# Tuning a nanobody against a molybdate transport protein

The starting design is a nanobody (VHH) that sits along a helix and neighbouring loops of the molybdate transport system ATP-binding protein from Bradyrhizobium. All structures and binding outcomes here are computed predictions, not measurements.

Target sequence: MIDNLDEIDPNSVGAVLYRPKDDVDRLLADFAQDIAQQGVRIGGIVQRHSRCANGTHVMLAIDVATRQEISISQPLGSGAMSCNLDTNGLAEAAAVVSQALRDEIDLLVINKFAKQEAAGRGLRAEFVDAITRGVPVLTAVTKKCLAEWRTFTAGVSTLLPCDRQSLEQWWCDISTRVARSGAFSPSRGYWRRRYRTA

Starting nanobody: QWQLVESGGGLVQAGGSLRLSCTASGFTSFNLFMGWYRQTAGNEREWVAFINLFGKTDYADSVKGRFTISRDNAKNTVYLQMNSLKPEDTAVYYCATARFGSSGFRFYWGQGTPVTVSS

Predicted complex (target, then binder):
């Protein structure tokens, strides 16, 4: 569970709720690429599934800032993605997220909150760091992990449909809140201090 | 380094029009929004309009239907077309944007361009 969530705007934590048939990985990757081309300083990772020439499946974490690819699937060739993750690749992906949080970014993307994170492993520590800093966070969660996501965030998040328009509206809502806050706090940030009242 | 420069202010009679420009330098694009604000002496700065990176716009009620915000990405410039001006629109007009900083979003302001609407 994340401490001090009272200071975090629920809208700044966006989680796409997706089903197995949804191509959420492509949705996040396309969105991240498009807004980065428009000048949003983006950090973190998206996920891509690939197939090698020998027919084995590879799951990749893609550093959204550098486009570096990191294999996070088991090296023994299984197509299963459940509990057989590549622990070296996962540690490398975690380092990408941690470095992004030390950089100047406007949006952090973390590919998924899934079984590893629900079990207290995987990128859970990086989620804690990102959310408590108050930087906008975009991620994805399945129905199976939704209860743990809600417990983890103490309900401080916004669930999003798995479609491009919802992500754009989410970013627009952040833009609107920040833009309007400037009329009442011209020298201060938007969320850590202004919306704690009420 | 970011710099925002407003231009296009001046003296105009009520019912007239002005077009303000805000040109950004030292960065490649806006990431969240570009907004227009105005301030009269002794009062707090008020929001007037914004345009976000997707081209979506919104306006304060006092200017809806009279003011239009637009952007020209090739010139890295945002415009505020002000029609049917009223003496109440007299203010210094500022453009602004925001980026996430160490303790939340930080605003970056232009120096302002004065607008006077005479009756």
């Amino acid at each position: 569970m994340i401490d001090n969530l009272d200071e975090i705007d629920p809208n700044s934590v966006g989680a796409v709720l997706y089903r197995p048939k949804d191509d959420v990985d492509r949705l996040l990757a396309d969105f991240a690429q498009d807004i980065a081309q428009q000048g949003v300083r983006i950090g973190g990772i998206v996920q891509r599934h690939s197939r090698c020439a020998n027919g084995t499946h590879v799951m990749l974490a893609i550093d959204v800032a550098t486009r570096q690819e990191i294999s996070i699937s088991q090296p023994l060739g299984s197509g299963a993605m459940s509990c057989n993750l590549d622990t070296n690749g996962l540690a490398e992906a975690a380092a990408v997220v941690s470095q992004a949080l030390r950089d100047e970014i406007d949006l952090l993307v973390i590919n998924k909150f899934a079984k590893q994170e629900a079990a207290g492993r995987g990128l859970r520590a990086e989620f804690v760091d990102a959310i408590t800093r108050g930087v906008p966070v975009l991620t994805a969660v399945t129905k199976k992990c939704l209860a743990e996501w809600r417990t983890f965030t103490a309900g401080v998040s916004t669930l999003l449909p798995c479609d491009r328009q919802s992500l754009e509206q989410w970013w627009c809502d952040i833009s609107t809140r920040v833009a309007r806050s400037g009329a009442f706090s011209p020298s201060r940030g938007y969320w850590r201090r202004r919306y704690r009242t009420a | 380094q970011w710099q925002l420069v407003e231009s296009g202010g001046g003296l105009v009679q009520a019912g007239g029009s002005l077009r303000l420009s805000c040109t950004a330098s030292g960065f490649t694009s806006f990431n969240l929004f570009m907004g227009w604000y105005r301030q009269t002496a002794g009062n707090e700065r008020e929001w007037v309009a914004f345009i976000n990176l997707f081209g979506k716009t919104d306006y304060a009620d006092s200017v809806k239907g009279r003011f239009t915000i637009s952007r020209d990405n090739a010139k890295n410039t945002v415009y505020l077309q002000m029609n049917s001006l009223k003496p109440e629109d007299t203010a210094v007009y500022y453009c602004a944007t925001a980026r996430f900083g160490s303790s939340g979003f930080r605003f970056y302001w232009g120096q302002g361009t004065p607008v006077t609407v005479s009756s």

Residues are numbered sequentially along each chain, not by an antibody scheme. The binder's L32 and F33 in CDR1, with F50, L53 and F54 in CDR2, lie along the target helix that runs through W171, S175 and A179, assisted by framework residues Y37 and W47. In CDR3, F105 and F107 meet V178 on that helix, while R99 and F100 reach the target loops carrying R41, D106 and P136.

Each candidate is built on the baseline, the best design so far, and compared with it.

## Charged contacts and the CDR3 flank

The first candidate carries R99E, and the predicted effect is strongly negative. The binder's R99 forms a salt bridge with target D106 and a hydrogen bond to the backbone of G39, despite resting against the positively charged R41. The glutamate variant cannot be placed reliably, so repulsion from D106 is only a possible explanation. R99 stays.

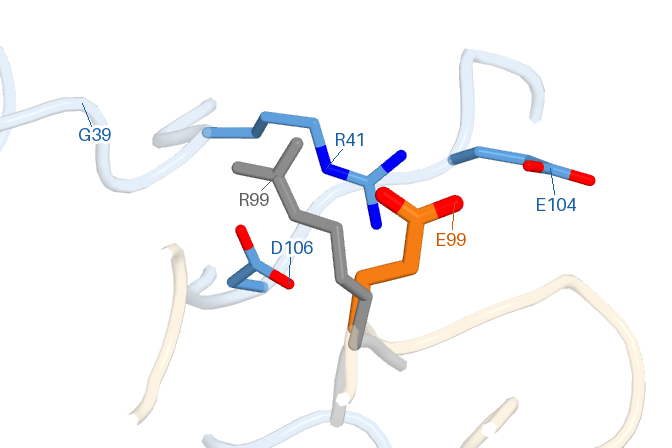
R99E near target G39, R41 and D106, with the old side chain in gray, the new one in orange and target residues in blue. The close-ups each come from a single predicted structure, whose polar contacts are dashed; only those that persist from model to model count as bonds in the text.

D58E + F105L has a positive predicted effect. The longer acid at binder position 58 keeps the salt bridge to target R180. At 105, leucine retains target V178 and trades P136 for Y195, while several contacts shift elsewhere in the CDRs. Neither mutation can be credited alone, and both enter the baseline.

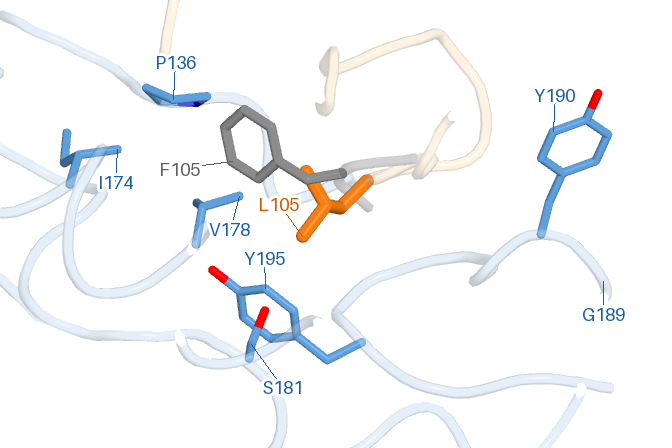
F105L among target P136, V178 and Y195.

For L105D, the predicted effect is negative. Aspartate gains a salt bridge to target R193 and a backbone hydrogen bond with W191, but gives up leucine's contacts with V178 and Y195. The nonpolar packing appears to be worth more than these new polar bonds, and L105 is retained.

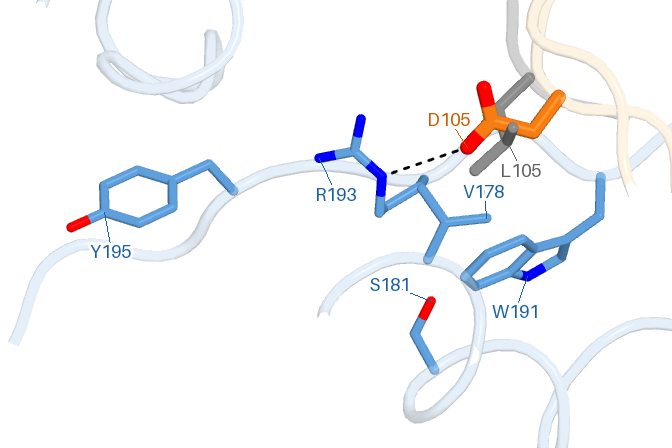
L105D with target V178, W191, R193 and Y195.

## The middle of the helix and the neighbouring loops

N52T gives a positive predicted effect. The CDR2 asparagine only grazes target C172 and S175, whereas threonine settles against S175. Its compact, branched shape may fit better in the space beside the helix. T52 joins E58 and L105 in the baseline.

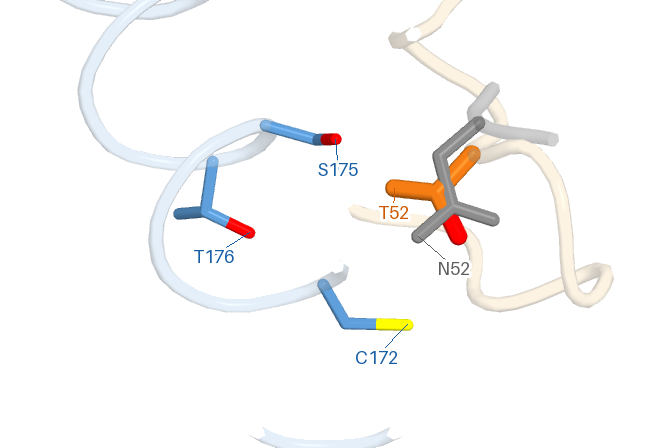
N52T beside target C172, S175 and T176.

With G101Y, the predicted effect is neutral. The CDR3 glycine makes only marginal contact with target E104, I105 and V135, and tyrosine comes to rest against E104. There seems to be room for a ring but little reward for it, so glycine remains.

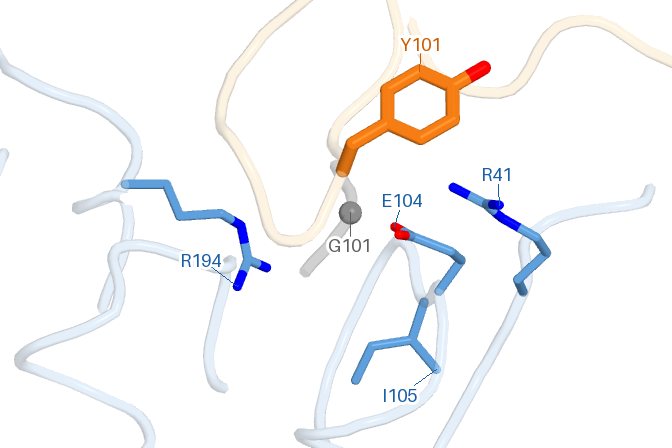
G101Y near target R41, E104 and I105.

The predicted effect of R99P is strongly negative. Proline scarcely reaches target R41 or D106, losing the packing against the first and the salt bridge to the second. It may also constrain CDR3. Read alongside R99E, this suggests that arginine's reach and positive charge suit the site, and the baseline keeps it.

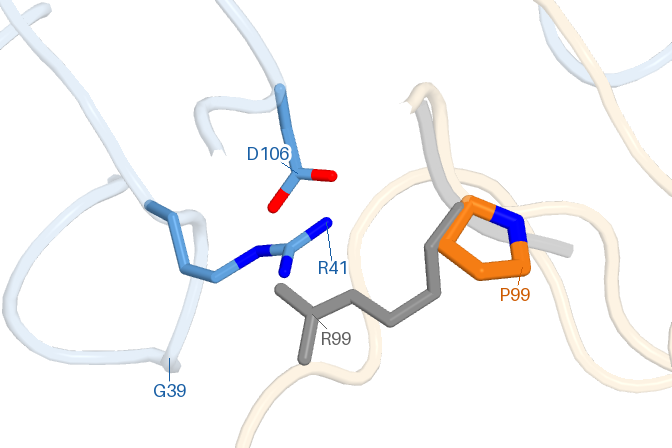
R99P facing target G39, R41 and D106.

N31M comes out neutral in the prediction. Methionine preserves the packing against target V40 and D106 and the backbone hydrogen bond to W171, but drops asparagine's hydrogen bond to D106. That bond may be dispensable, or nonpolar contact may offset its loss. The mutation is not carried forward.

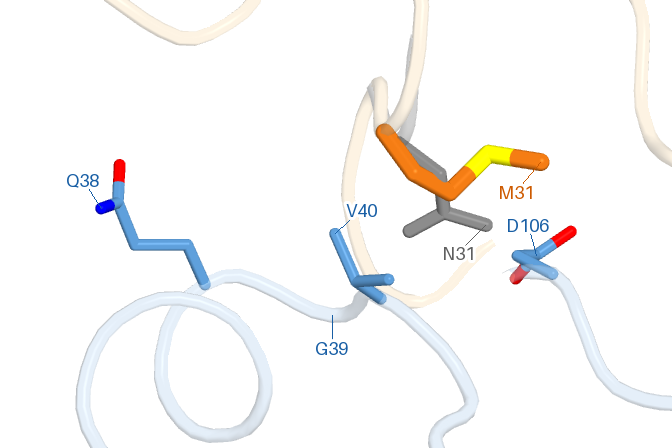
N31M next to target V40 and D106.

## Aromatic residues along the helix

Combining F50L + T52R produces a strongly negative predicted effect. The binder's F50 spans target T176, A179 and R180, while leucine covers only A179. Arginine at 52 adds hydrogen bonds to target T176 and the C172 backbone, yet binder F54 loses target W171. Thinner packing, crowding by arginine or both could be responsible, and neither mutation is kept.

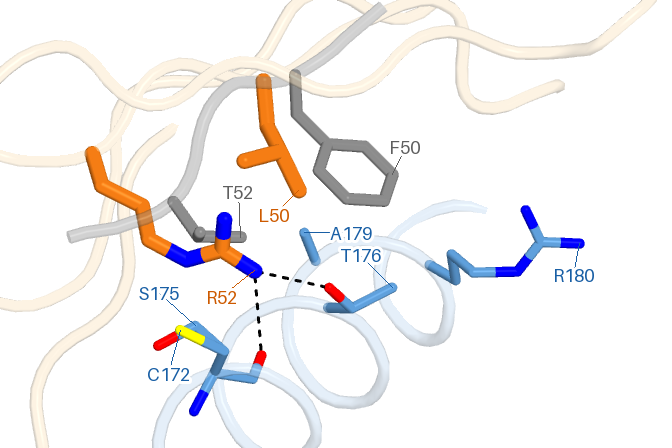
F50L + T52R along target C172, S175, T176, A179 and R180.

For F33R + G101H, the predicted effect is large and negative, so the baseline stands. Beforehand, binder F33 covers target V178 and A179, while G101 hardly engages. The variant has no dependable pose from which to read new contacts. Placing a charge over that nonpolar patch is a plausible cause, although the histidine's share is unknown.

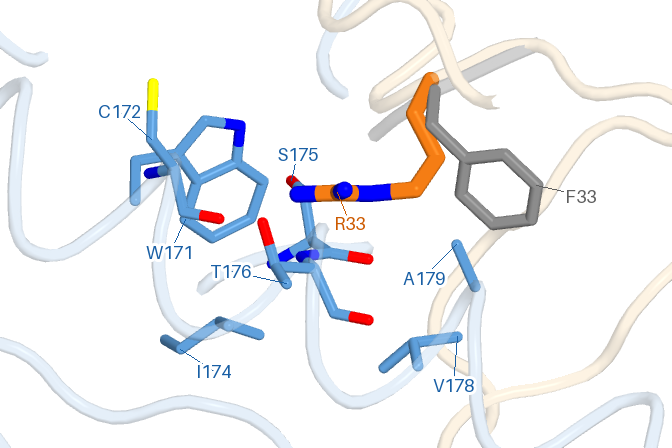
F33R laid onto the earlier design's pose, near target S175, V178 and A179.

F107L is predicted to have a negative effect. Leucine keeps the backbone hydrogen bonds with target R196 and A198 and the contact with Y195, but exchanges V178, G182 and T197 for A183 and F184. Binder Y37 also shifts from target G182 to F184. The larger ring may seat this end of the helix better, and F107 stays.

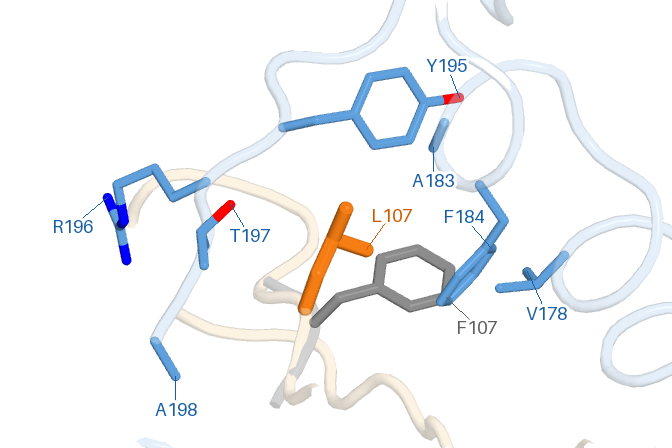
F107L amid target V178, A183, F184 and Y195.

In the F54L candidate, the predicted effect is strongly negative. The CDR2 phenylalanine bridges two target helices, touching F31 and I35 on one and E168, W171 and C172 on the other. Leucine merely brushes target Q38 and E168, and binder N31 and L53 lose contacts too. The ring, which is retained, seems to brace its neighbours as well as fill its own site.

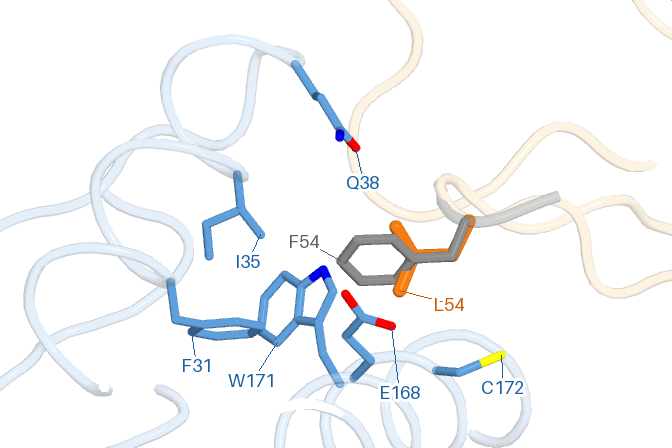
F54L with target F31, I35, E168, W171 and C172.

Pairing F50L + F54L also has a strongly negative predicted effect. Here L50 holds target T176 and A179 but loses R180, while L54 holds E168 and C172 but loses F31, I35 and W171. Because F54L alone is already very costly, this pair says little about F50L. Both phenylalanines remain.

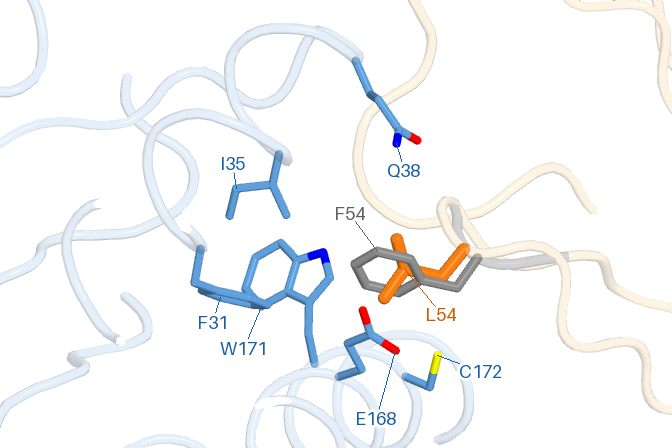
F54L in the paired candidate, near target I35, E168, W171 and C172.

## Around target W171 and D106

N31K + L32F yields a strongly negative predicted effect. Lysine touches target Q38 in place of asparagine's contacts with V40, D106 and W171, and forms no salt bridge with D106. Phenylalanine adds contacts with target I174 and V178 but loses the backbone hydrogen bond to S175. Either change could disturb the seating of CDR1, and the pair is set aside.

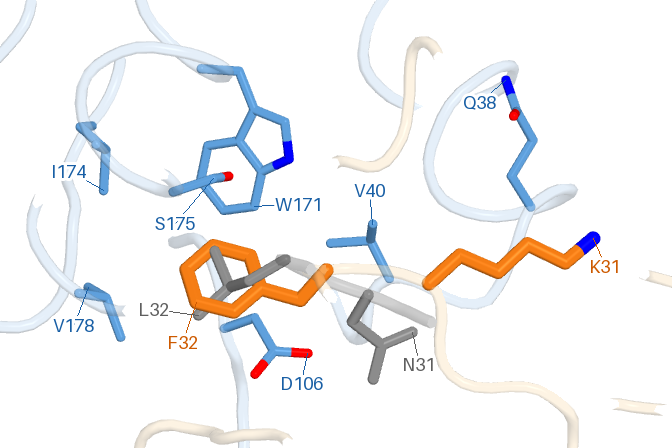
N31K + L32F among target Q38, D106, W171 and S175.

The predicted effect of L32Y + R106S is negative. Tyrosine keeps leucine's contacts with target W171 and S175, reaches I174 and hydrogen-bonds to the backbone of D106. At binder position 106, a glancing contact with target R196 gives way to no lasting contact. These changes do not readily explain the decline, and the baseline is unchanged.

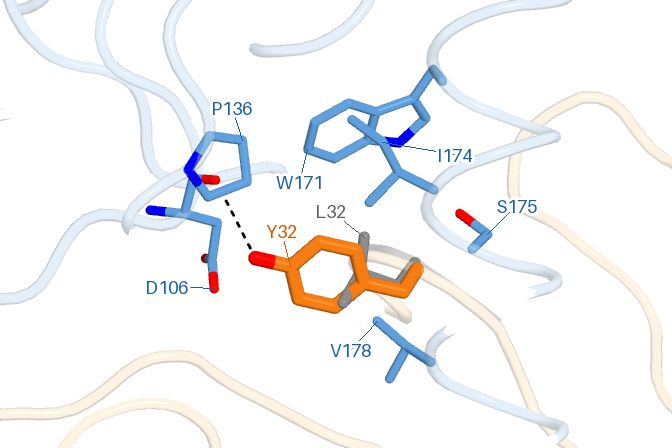
L32Y near target D106, W171, I174 and S175.

With L53S, the predicted effect is strongly negative. The CDR2 leucine nestles against target I35, Q38 and W171, whereas the serine variant's placement is too uncertain to interpret. A small polar side chain would presumably leave this largely nonpolar patch poorly covered. L53 is kept.

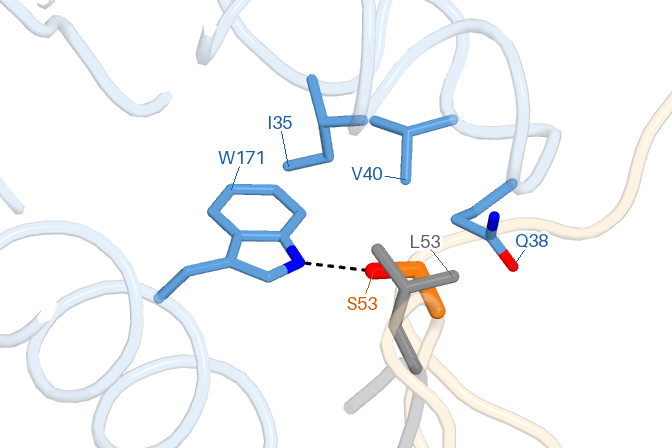
L53S beside target I35, Q38 and W171.

L32E has a large negative predicted effect and is dropped. Glutamate still touches target W171, reaches V40 and hydrogen-bonds to S175, but neighbouring binder N31 loses its packing against V40 and its hydrogen bonds to D106 and W171. An acid may be hard to accommodate so close to nonpolar side chains and the acidic D106.

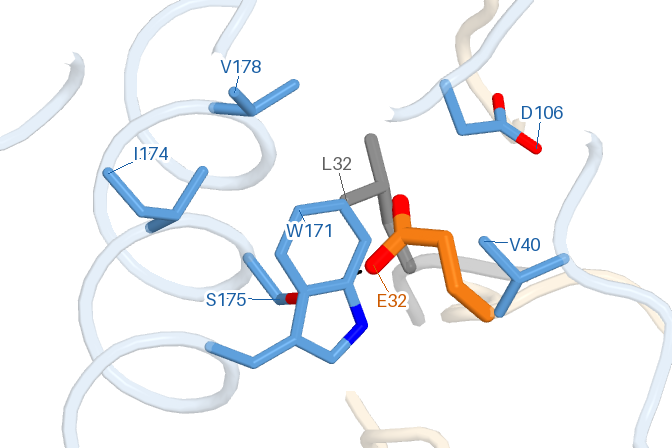
L32E with target V40, D106, W171 and S175.

For N31S, the predicted effect is positive. Serine makes the same contacts as asparagine: it lies against target V40 and D106, hydrogen-bonds to D106 and bonds through its backbone to W171. The contacts therefore leave the gain unexplained, though a smaller side chain may make them with less strain. S31 enters the baseline.

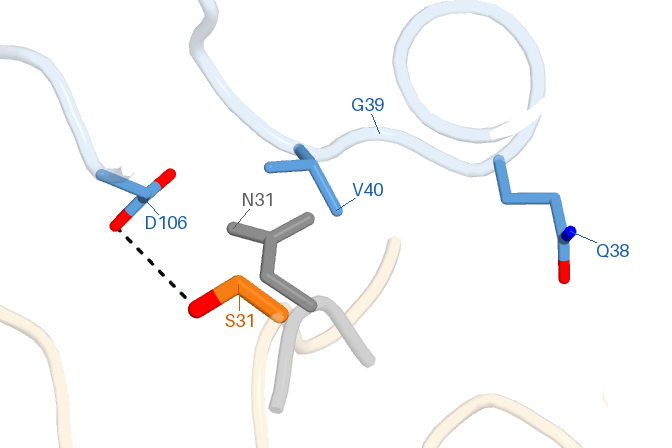
N31S alongside target V40 and D106.

L32H + L105W has an essentially neutral predicted effect. Histidine stays against target W171 and hydrogen-bonds to S175 but loses V178. Tryptophan keeps the contacts that L105 makes in this baseline, target V178 and W191, and adds P136. The mutations may each be harmless or may cancel out, and both leucines remain.

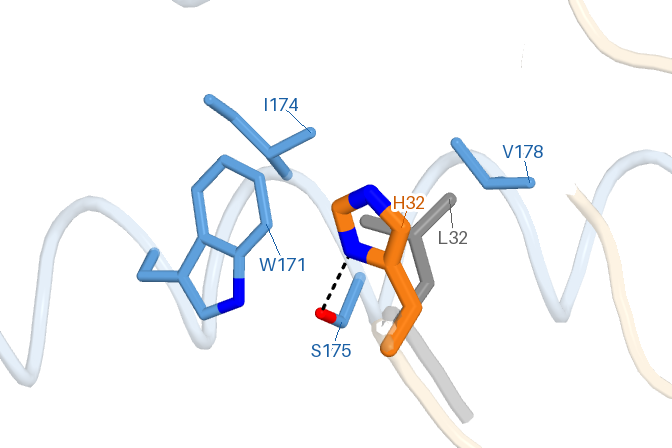
L32H next to target W171, S175 and V178.

## The whole interface

The best design overall carries N31S + N52T + D58E + F105L. Relative to the start, their combined predicted effect is strongly positive, and the interface is modelled with confidence.

Final nanobody: QWQLVESGGGLVQAGGSLRLSCTASGFTSFSLFMGWYRQTAGNEREWVAFITLFGKTEYADSVKGRFTISRDNAKNTVYLQMNSLKPEDTAVYYCATARFGSSGLRFYWGQGTPVTVSS

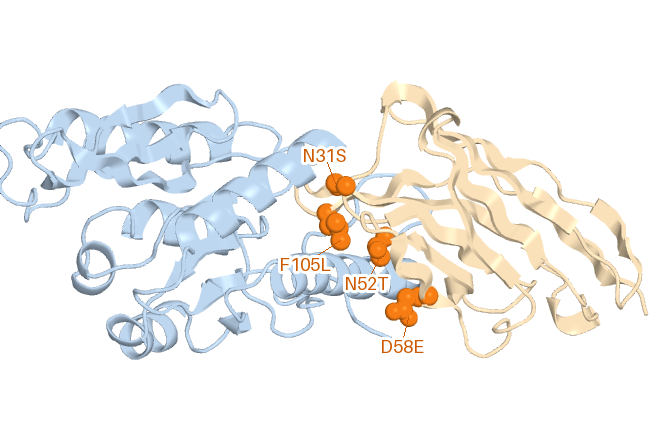
The final complex, with the target in pale blue, the binder in pale orange and the side chains changed by N31S + N52T + D58E + F105L as orange spheres.

The predictions favor a binder that covers this target's helices with well-fitted nonpolar side chains. The clearest cases are binder F54 and L53, against target I35 and W171, followed by F107 near target V178 and G182. Binder F33 and F50 also look worth keeping, though they are changed only in pairs. At binder position 105, a hydrophobic residue is preferred to aspartate.

Around that core, the predictions favor small hydroxyl-bearing residues at binder positions 31 and 52: serine by target D106 and threonine by target S175. They also favor arginine at 99, paired with target D106. The best design keeps an acid at 58 opposite target R180, although glutamate's separate benefit is untested.

The changes to avoid are shrinking the binder's rings at 54 or 107 to leucine, putting serine at 53, placing an acid at 32 or 105, and replacing R99 with glutamate or proline. In these models, a new hydrogen bond or salt bridge is no assurance of improvement when it comes at the expense of packing along the helix.